Target, V-type ATP synthase subunit F from Ignicoccus: MEEGKVYVITDDITCPLFRLIGASVVRTKDPEETMKALKELIKRPDVAMVMVSYDVAVGKEEEIRNLAAEISKPVITLIPGRVHKPPKLDPNKVLLRALGFG

Starting nanobody, numbered sequentially along the chain: QVQLVESGGGLVQAGGSLRLSCAASGRTFSINTMAWFRQAPGKEREFVAAVNRGGSTKYADSVKGRFTISRDNAKNTVFLQMNSLKPEDTAVYYCAASDDPQLARYDFFYVYWGQGTQVTVSS

A model of the two together, with the target as the first chain:
């Protein structure tokens, strides 16, 4: 019996694919926030997997890979970024618009 | 999509009280945790309080004992009762929501955000 949540750490909260696979989305603006989010998710016994977008992992890739190698749960993996989406490239502006910060 | 709309902000004297409201509309069935954050000029946005659908709450240390978060699940509305207000409580207050019952203190766990309401506490 498999019980565990899947999280995606990304700056692209509008991507419908993540909801289709049942993943919860954690939106971060930069790699520093990404590391904070990872540390919090690792503490949760109900988290089975964390996928991290390259777009919010730049400069922290080796640190993330080292962490993934050190622990068996959650499974941590880097996934391709959304460089071609969304058209607006500022993660804070994308987040604000998606949340109605008009 | 979910829209969050804050109301109840304004100008109040130090020591006074104010009650903020945030109403959710749209596809609200996905909302679990609702929270308040605030951002003062020149400062980073900070966590204030959160409440999940089950009624569990979490507060920032700076507001414990003075602020009370509550919600009406039937109306998908969250409230923040702010008592004993201080000038340092002056900020734009933002309503936020997530689909997770985790009472997270970090803004990156919240998917939906309101436009914010200004609270100004005069000395």

Every structure and outcome here is a computer prediction, and none has been measured in a lab.

## Design 1: Phe108→Leu

Phe108, in the nanobody's CDR3 loop, lies against the target's Val26, Thr28, Glu33, Lys36 and Ala37, and makes a backbone hydrogen bond with Arg27. Replacing it with leucine is predicted to be damaging. The variant has no reliable placement on the target, perhaps because leucine covers less of this strand-and-helix surface and nothing else compensates.

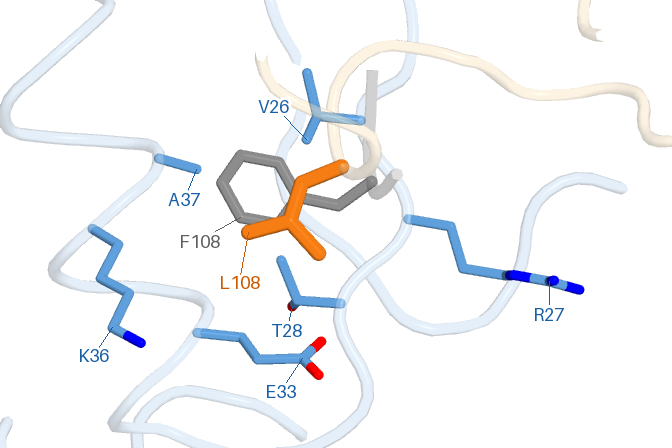
Phe108→Leu beside Val26, Glu33, Lys36 and Ala37, with the old side chain gray, the new one orange and the target's residues blue. Throughout, dashed lines are the polar contacts of just the one model drawn; the text counts only contacts that most of the models share.

## Design 2: Tyr106→Pro and Val111→Thr

In CDR3, Tyr106 rests on the target's helical Glu40, while Val111 only grazes Arg19, Val25 and Arg27. Computed binding goes down with this pair, and no dependable complex emerges. Proline may distort the loop, but its effect cannot be separated from threonine's.

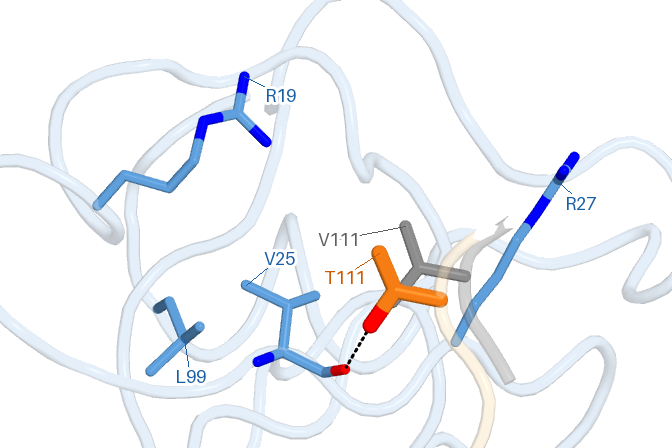
Val111→Thr with the target's Arg19, Val25 and Arg27.

## Design 3: Gln102→Tyr and Ala104→Glu

The nanobody's Gln102 leans on Arg44 in a target loop, and Ala104 has no consistent partner. Together, the mutations are predicted to be strongly advantageous, and this becomes the parent sequence.

Tyr102 keeps the Arg44 contact and adds a hydrogen bond to Asp46. Glu104 forms a salt bridge with Arg44, despite sitting near the negative Glu40. The nanobody also shifts, bringing Tyr106 against the target's Lys36 and Phe109 against Ala37, while Asp100 loses its salt bridge to Lys5. Engaging Arg44 with both a ring and an acid plausibly helps, though neither mutation is tested alone.

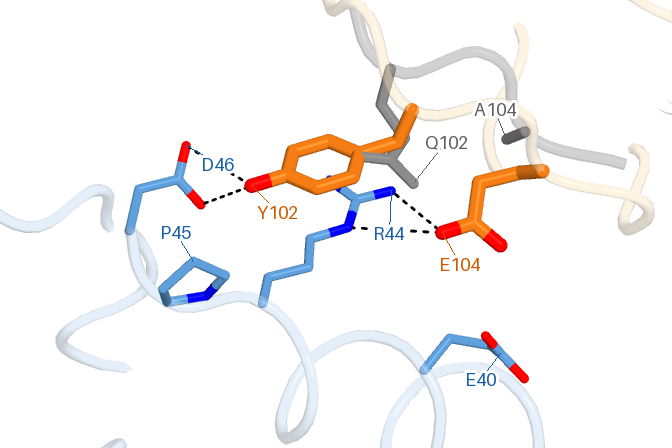
Gln102→Tyr and Ala104→Glu with the target's Glu40, Arg44 and Asp46.

## Design 4: Tyr102→Arg

Arginine takes the place of the tyrosine that touches the target's Arg44 and hydrogen-bonds to Asp46. Computed binding goes down. Arg102 does form a salt bridge with Asp46, but it sits close to the positive Lys5 and Arg44, and the nanobody's Asp100 loses its bridge to Arg44. Repulsion probably outweighs the new pairing.

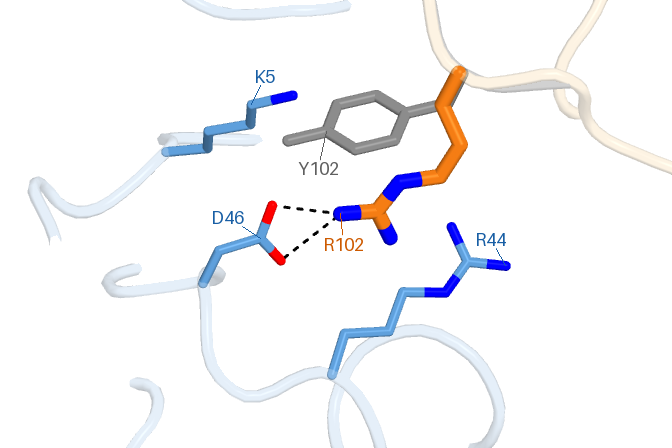
Tyr102→Arg near the target's Lys5, Arg44 and Asp46, with the old binder overlaid on the new pose.

## Design 5: Phe108→Met and Phe109→His

The parent's Phe108 spans the target's Val26, Thr28, Glu33, Lys36 and Ala37, and Phe109 nestles among Val26, Ala37, Glu40 and Leu41. Changing both is predicted to be severely damaging, leaving no credible binding arrangement. Flexible methionine and polar histidine likely cover this largely hydrophobic patch poorly, though their shares of the loss are unknown.

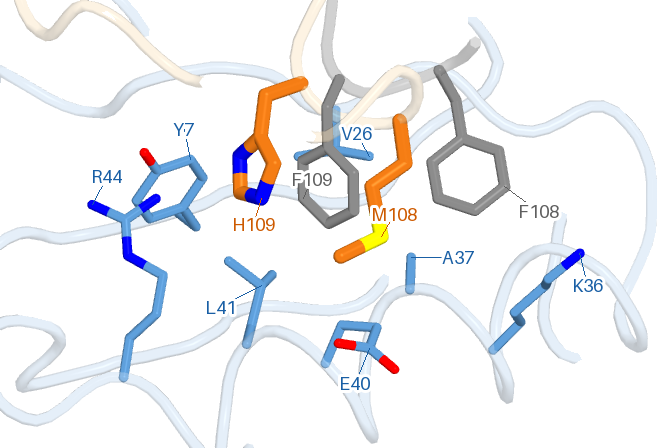
Phe108→Met and Phe109→His with the target's Val26, Lys36, Ala37, Glu40 and Leu41.

## Design 6: Phe108→Leu

This mutation returns in the parent sequence from design 3, where Phe108 still reaches from the target's Val26 and Thr28 to Glu33, Lys36 and Ala37. Computed binding goes down sharply. Leu108 touches only Glu33, and Tyr102 comes away from the target's Asp46. In this background, the interface seems to depend on the ring's broad coverage.

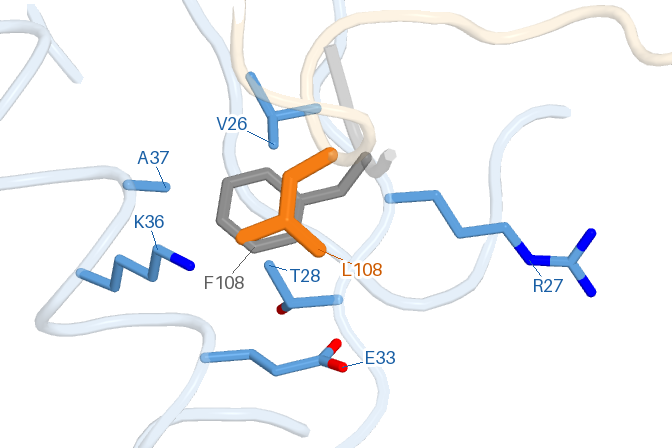
Phe108→Leu with the target's Val26, Thr28, Glu33, Lys36 and Ala37.

## Design 7: Phe109→Leu

Here only Phe109 changes, at its site among the target's Val26, Ala37, Glu40 and Leu41. Leucine is predicted to be highly damaging, and the nanobody's position becomes uncertain. Hydrophobicity alone appears insufficient, so the ring's size and flat shape probably matter.

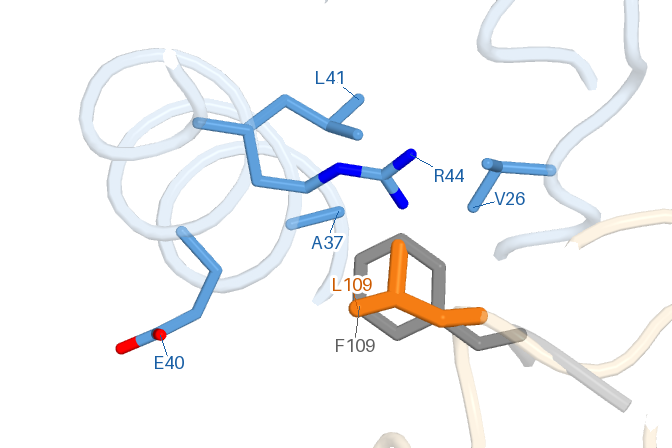
Phe109→Leu among the target's Val26, Ala37, Glu40 and Leu41.

## Design 8: Asp100→Ala, Tyr102→Ala and Phe109→Ile

In the parent, Asp100 forms a salt bridge with the target's Arg44, Tyr102 touches Arg44 and Asp46, and Phe109 occupies the Val26 and Leu41 patch. With all three replaced, computed binding goes down steeply and no convincing complex remains. Charge pairing and aromatic packing are removed together, so no single mutation can be blamed.

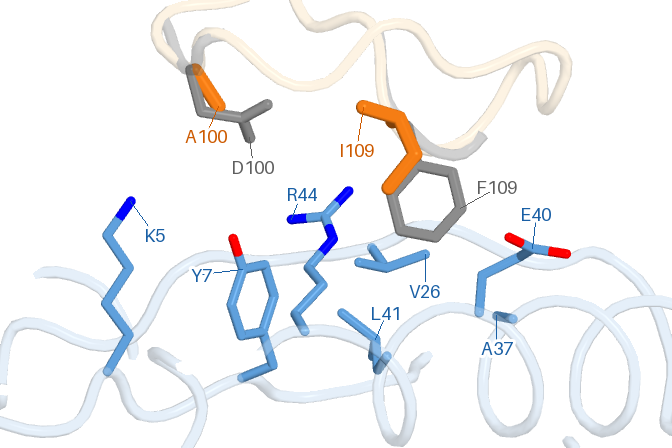
Phe109→Ile and Asp100→Ala, overlaid on the earlier pose, with the target's Lys5, Val26, Leu41 and Arg44.

## Design 9: Phe108→Arg

A long, charged side chain replaces the ring lying across the target's Val26, Thr28, Glu33, Lys36 and Ala37. The swap is predicted to be damaging, though less so than leucine in the same parent. Arg108 retains Val26 and Ala37 and makes a backbone hydrogen bond to Arg27, but forms no salt bridge with Glu33. Its hydrocarbon stem may stand in for only part of the ring.

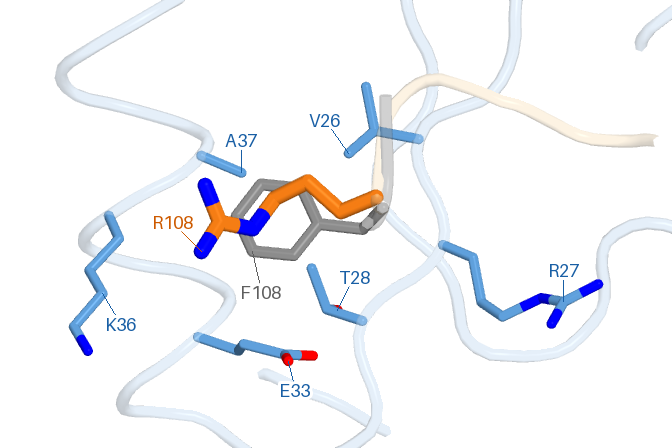
Phe108→Arg with the target's Val26, Arg27, Glu33 and Ala37.

## Design 10: Pro101→Asp, Phe108→Leu and Val111→Gln

Neither Pro101 nor Val111 has a steady target contact in the parent, whereas Phe108 covers the surface from Val26 to Ala37. Computed binding goes up, and all three mutations enter the parent sequence.

Asp101 forms a salt bridge with the target's Lys5, although Asp46 is nearby. Gln111 hydrogen-bonds to the backbone of Val25, and Leu108 meets Glu33 and Lys36. Elsewhere in CDR3, Asp100 regains its Lys5 bridge and Asp99 hydrogen-bonds to Ser24, while Tyr102 lets go of Asp46. Since Leu108 alone is predicted to be damaging, the new polar contacts probably compensate for it, but the credit cannot be divided between Asp101 and Gln111.

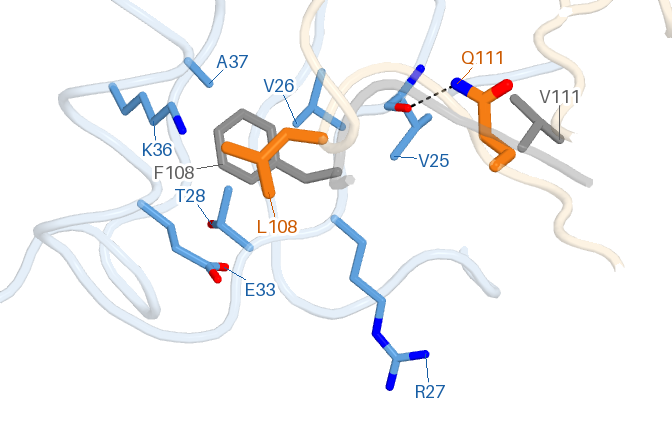
Phe108→Leu and Val111→Gln with the target's Val25, Val26, Glu33 and Lys36.

## Design 11: Asp100→Tyr

The nanobody's Asp100 now bridges the target's Lys5 and Arg44 and hydrogen-bonds to Tyr7. Tyrosine here is predicted to be very damaging, with no trustworthy placement on the target. A bulky neutral ring cannot make those salt bridges and may also crowd the site.

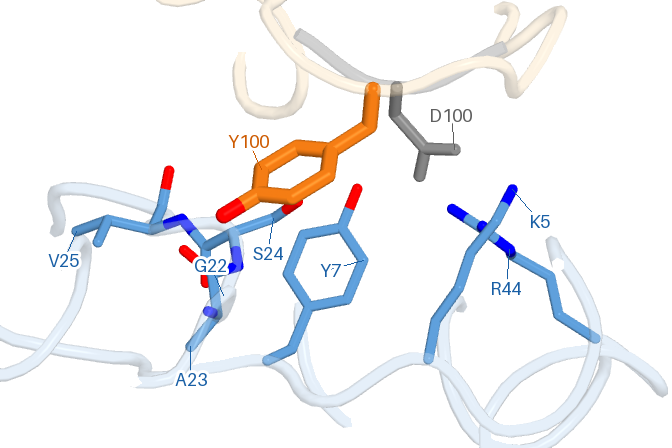
Asp100→Tyr, overlaid on the earlier pose, with the target's Lys5, Tyr7 and Arg44.

## Design 12: Tyr106→Leu

Tyr106 of the nanobody lies along the target helix, against Lys36 and Glu40. Leucine is predicted to be advantageous and joins the parent sequence. It touches the same residues, so the contacts do not explain the gain. A compact aliphatic group may simply sit well on their hydrocarbon stems.

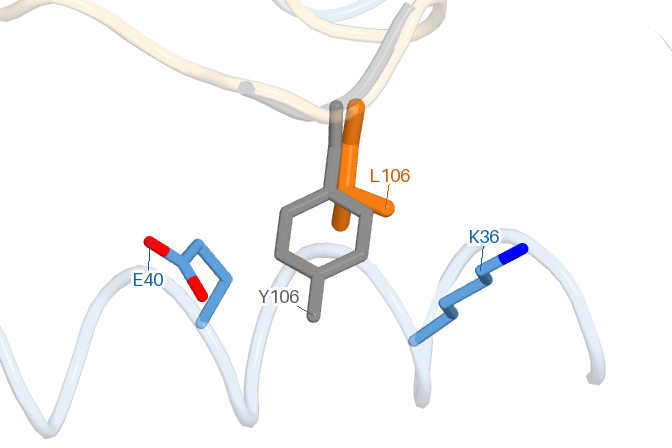
Tyr106→Leu against the target's Lys36 and Glu40.

## Design 13: Leu106→Ile

The leucine resting on the target's Lys36 and Glu40 is exchanged for its isomer. The mutation is predicted to be tolerated, with essentially no change, and the parent keeps leucine. Ile106 has the same partners, suggesting that the exact branching matters little.

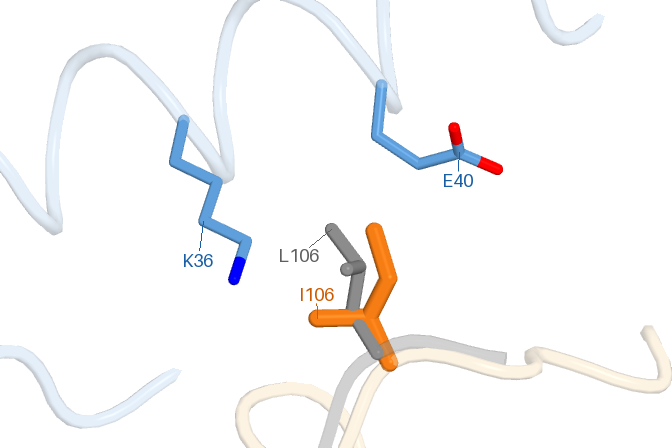
Leu106→Ile against the target's Lys36 and Glu40.

## Design 14: Tyr102→Arg and Phe109→Ile

Tyr102 sits against the target's Arg44, and Phe109 now touches Tyr7 as well as Val26, Ala37, Glu40 and Leu41. Computed binding goes down heavily, and the complex is no longer well defined. Both mutations are suspect, given the earlier results for arginine at 102 and an aliphatic residue at 109.

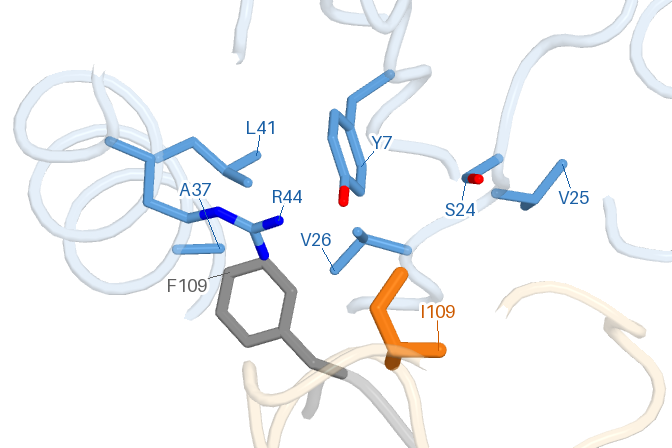
Phe109→Ile with the target's Tyr7, Val26, Ala37 and Leu41.

## Design 15: Tyr102→Gly and Leu108→Arg

The parent's Tyr102 contacts the target's Arg44, and Leu108 contacts Glu33 and Lys36. This combination is predicted to be badly damaging, and the nanobody finds no settled position. Glycine removes a side chain and may loosen the loop, while arginine could be repelled by Lys36. Either or both may be responsible.

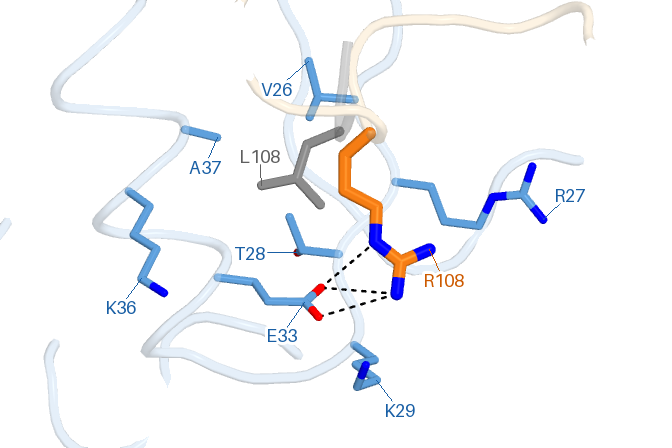
Leu108→Arg with the target's Val26, Arg27, Glu33 and Lys36.

## Design 16: Asp99→Leu and Phe109→Trp

Asp99 hydrogen-bonds to the target's Ser24, and Phe109 fills the site formed by Tyr7, Val26, Ala37, Glu40 and Leu41. The two mutations bring a large drop in computed binding, with no reliable complex. Leucine's side chain cannot make the hydrogen bond and tryptophan may be too large, but neither explanation is tested separately.

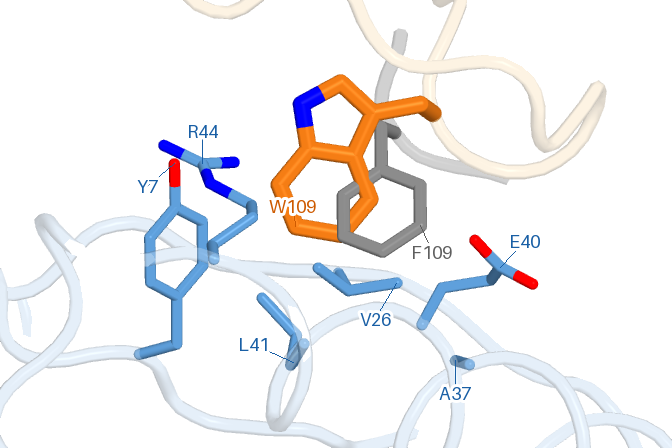
Phe109→Trp among the target's Tyr7, Val26, Ala37, Glu40 and Leu41.

## What the predictions favor

The best overall is design 12, which carries Pro101→Asp, Gln102→Tyr, Ala104→Glu, Tyr106→Leu, Phe108→Leu and Val111→Gln. It has a confidently modelled interface and is predicted to bind far better than the starting nanobody.

Its sequence: QVQLVESGGGLVQAGGSLRLSCAASGRTFSINTMAWFRQAPGKEREFVAAVNRGGSTKYADSVKGRFTISRDNAKNTVFLQMNSLKPEDTAVYYCAASDDDYLERLDLFYQYWGQGTQVTVSS

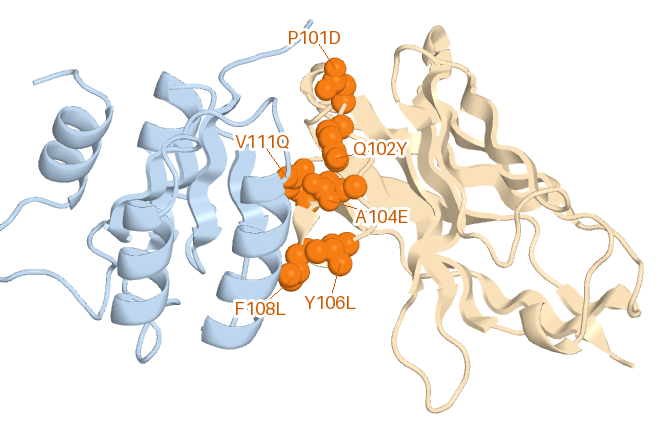
The final complex, with the target pale blue, the binder pale orange and the side chains that differ from the start shown as orange spheres.

The predictions favor a CDR3 that combines a hydrophobic anchor with an acidic stretch. The anchor is Phe109, set against the target's Tyr7, Val26, Ala37 and Leu41. Every design replacing it is predicted to be much worse, although only leucine is tested alone. The acids Asp100, Asp101 and Glu104 pair with the target's Lys5 and Arg44, with the clearest evidence for Asp100, and Tyr102 adds a ring against Arg44.

Along the target helix, leucine or isoleucine suits binder position 106. Position 108 favors phenylalanine in the earlier backgrounds, and leucine appears in an improved design only alongside Asp101 and Gln111. Polar side chains at 99 and 111 supply hydrogen bonds to the target's strand at Ser24 and Val25.

The predictions argue against replacing Phe109, removing the charge at 100, placing arginine at 102 or 108, and shrinking Phe108 without adding contacts elsewhere.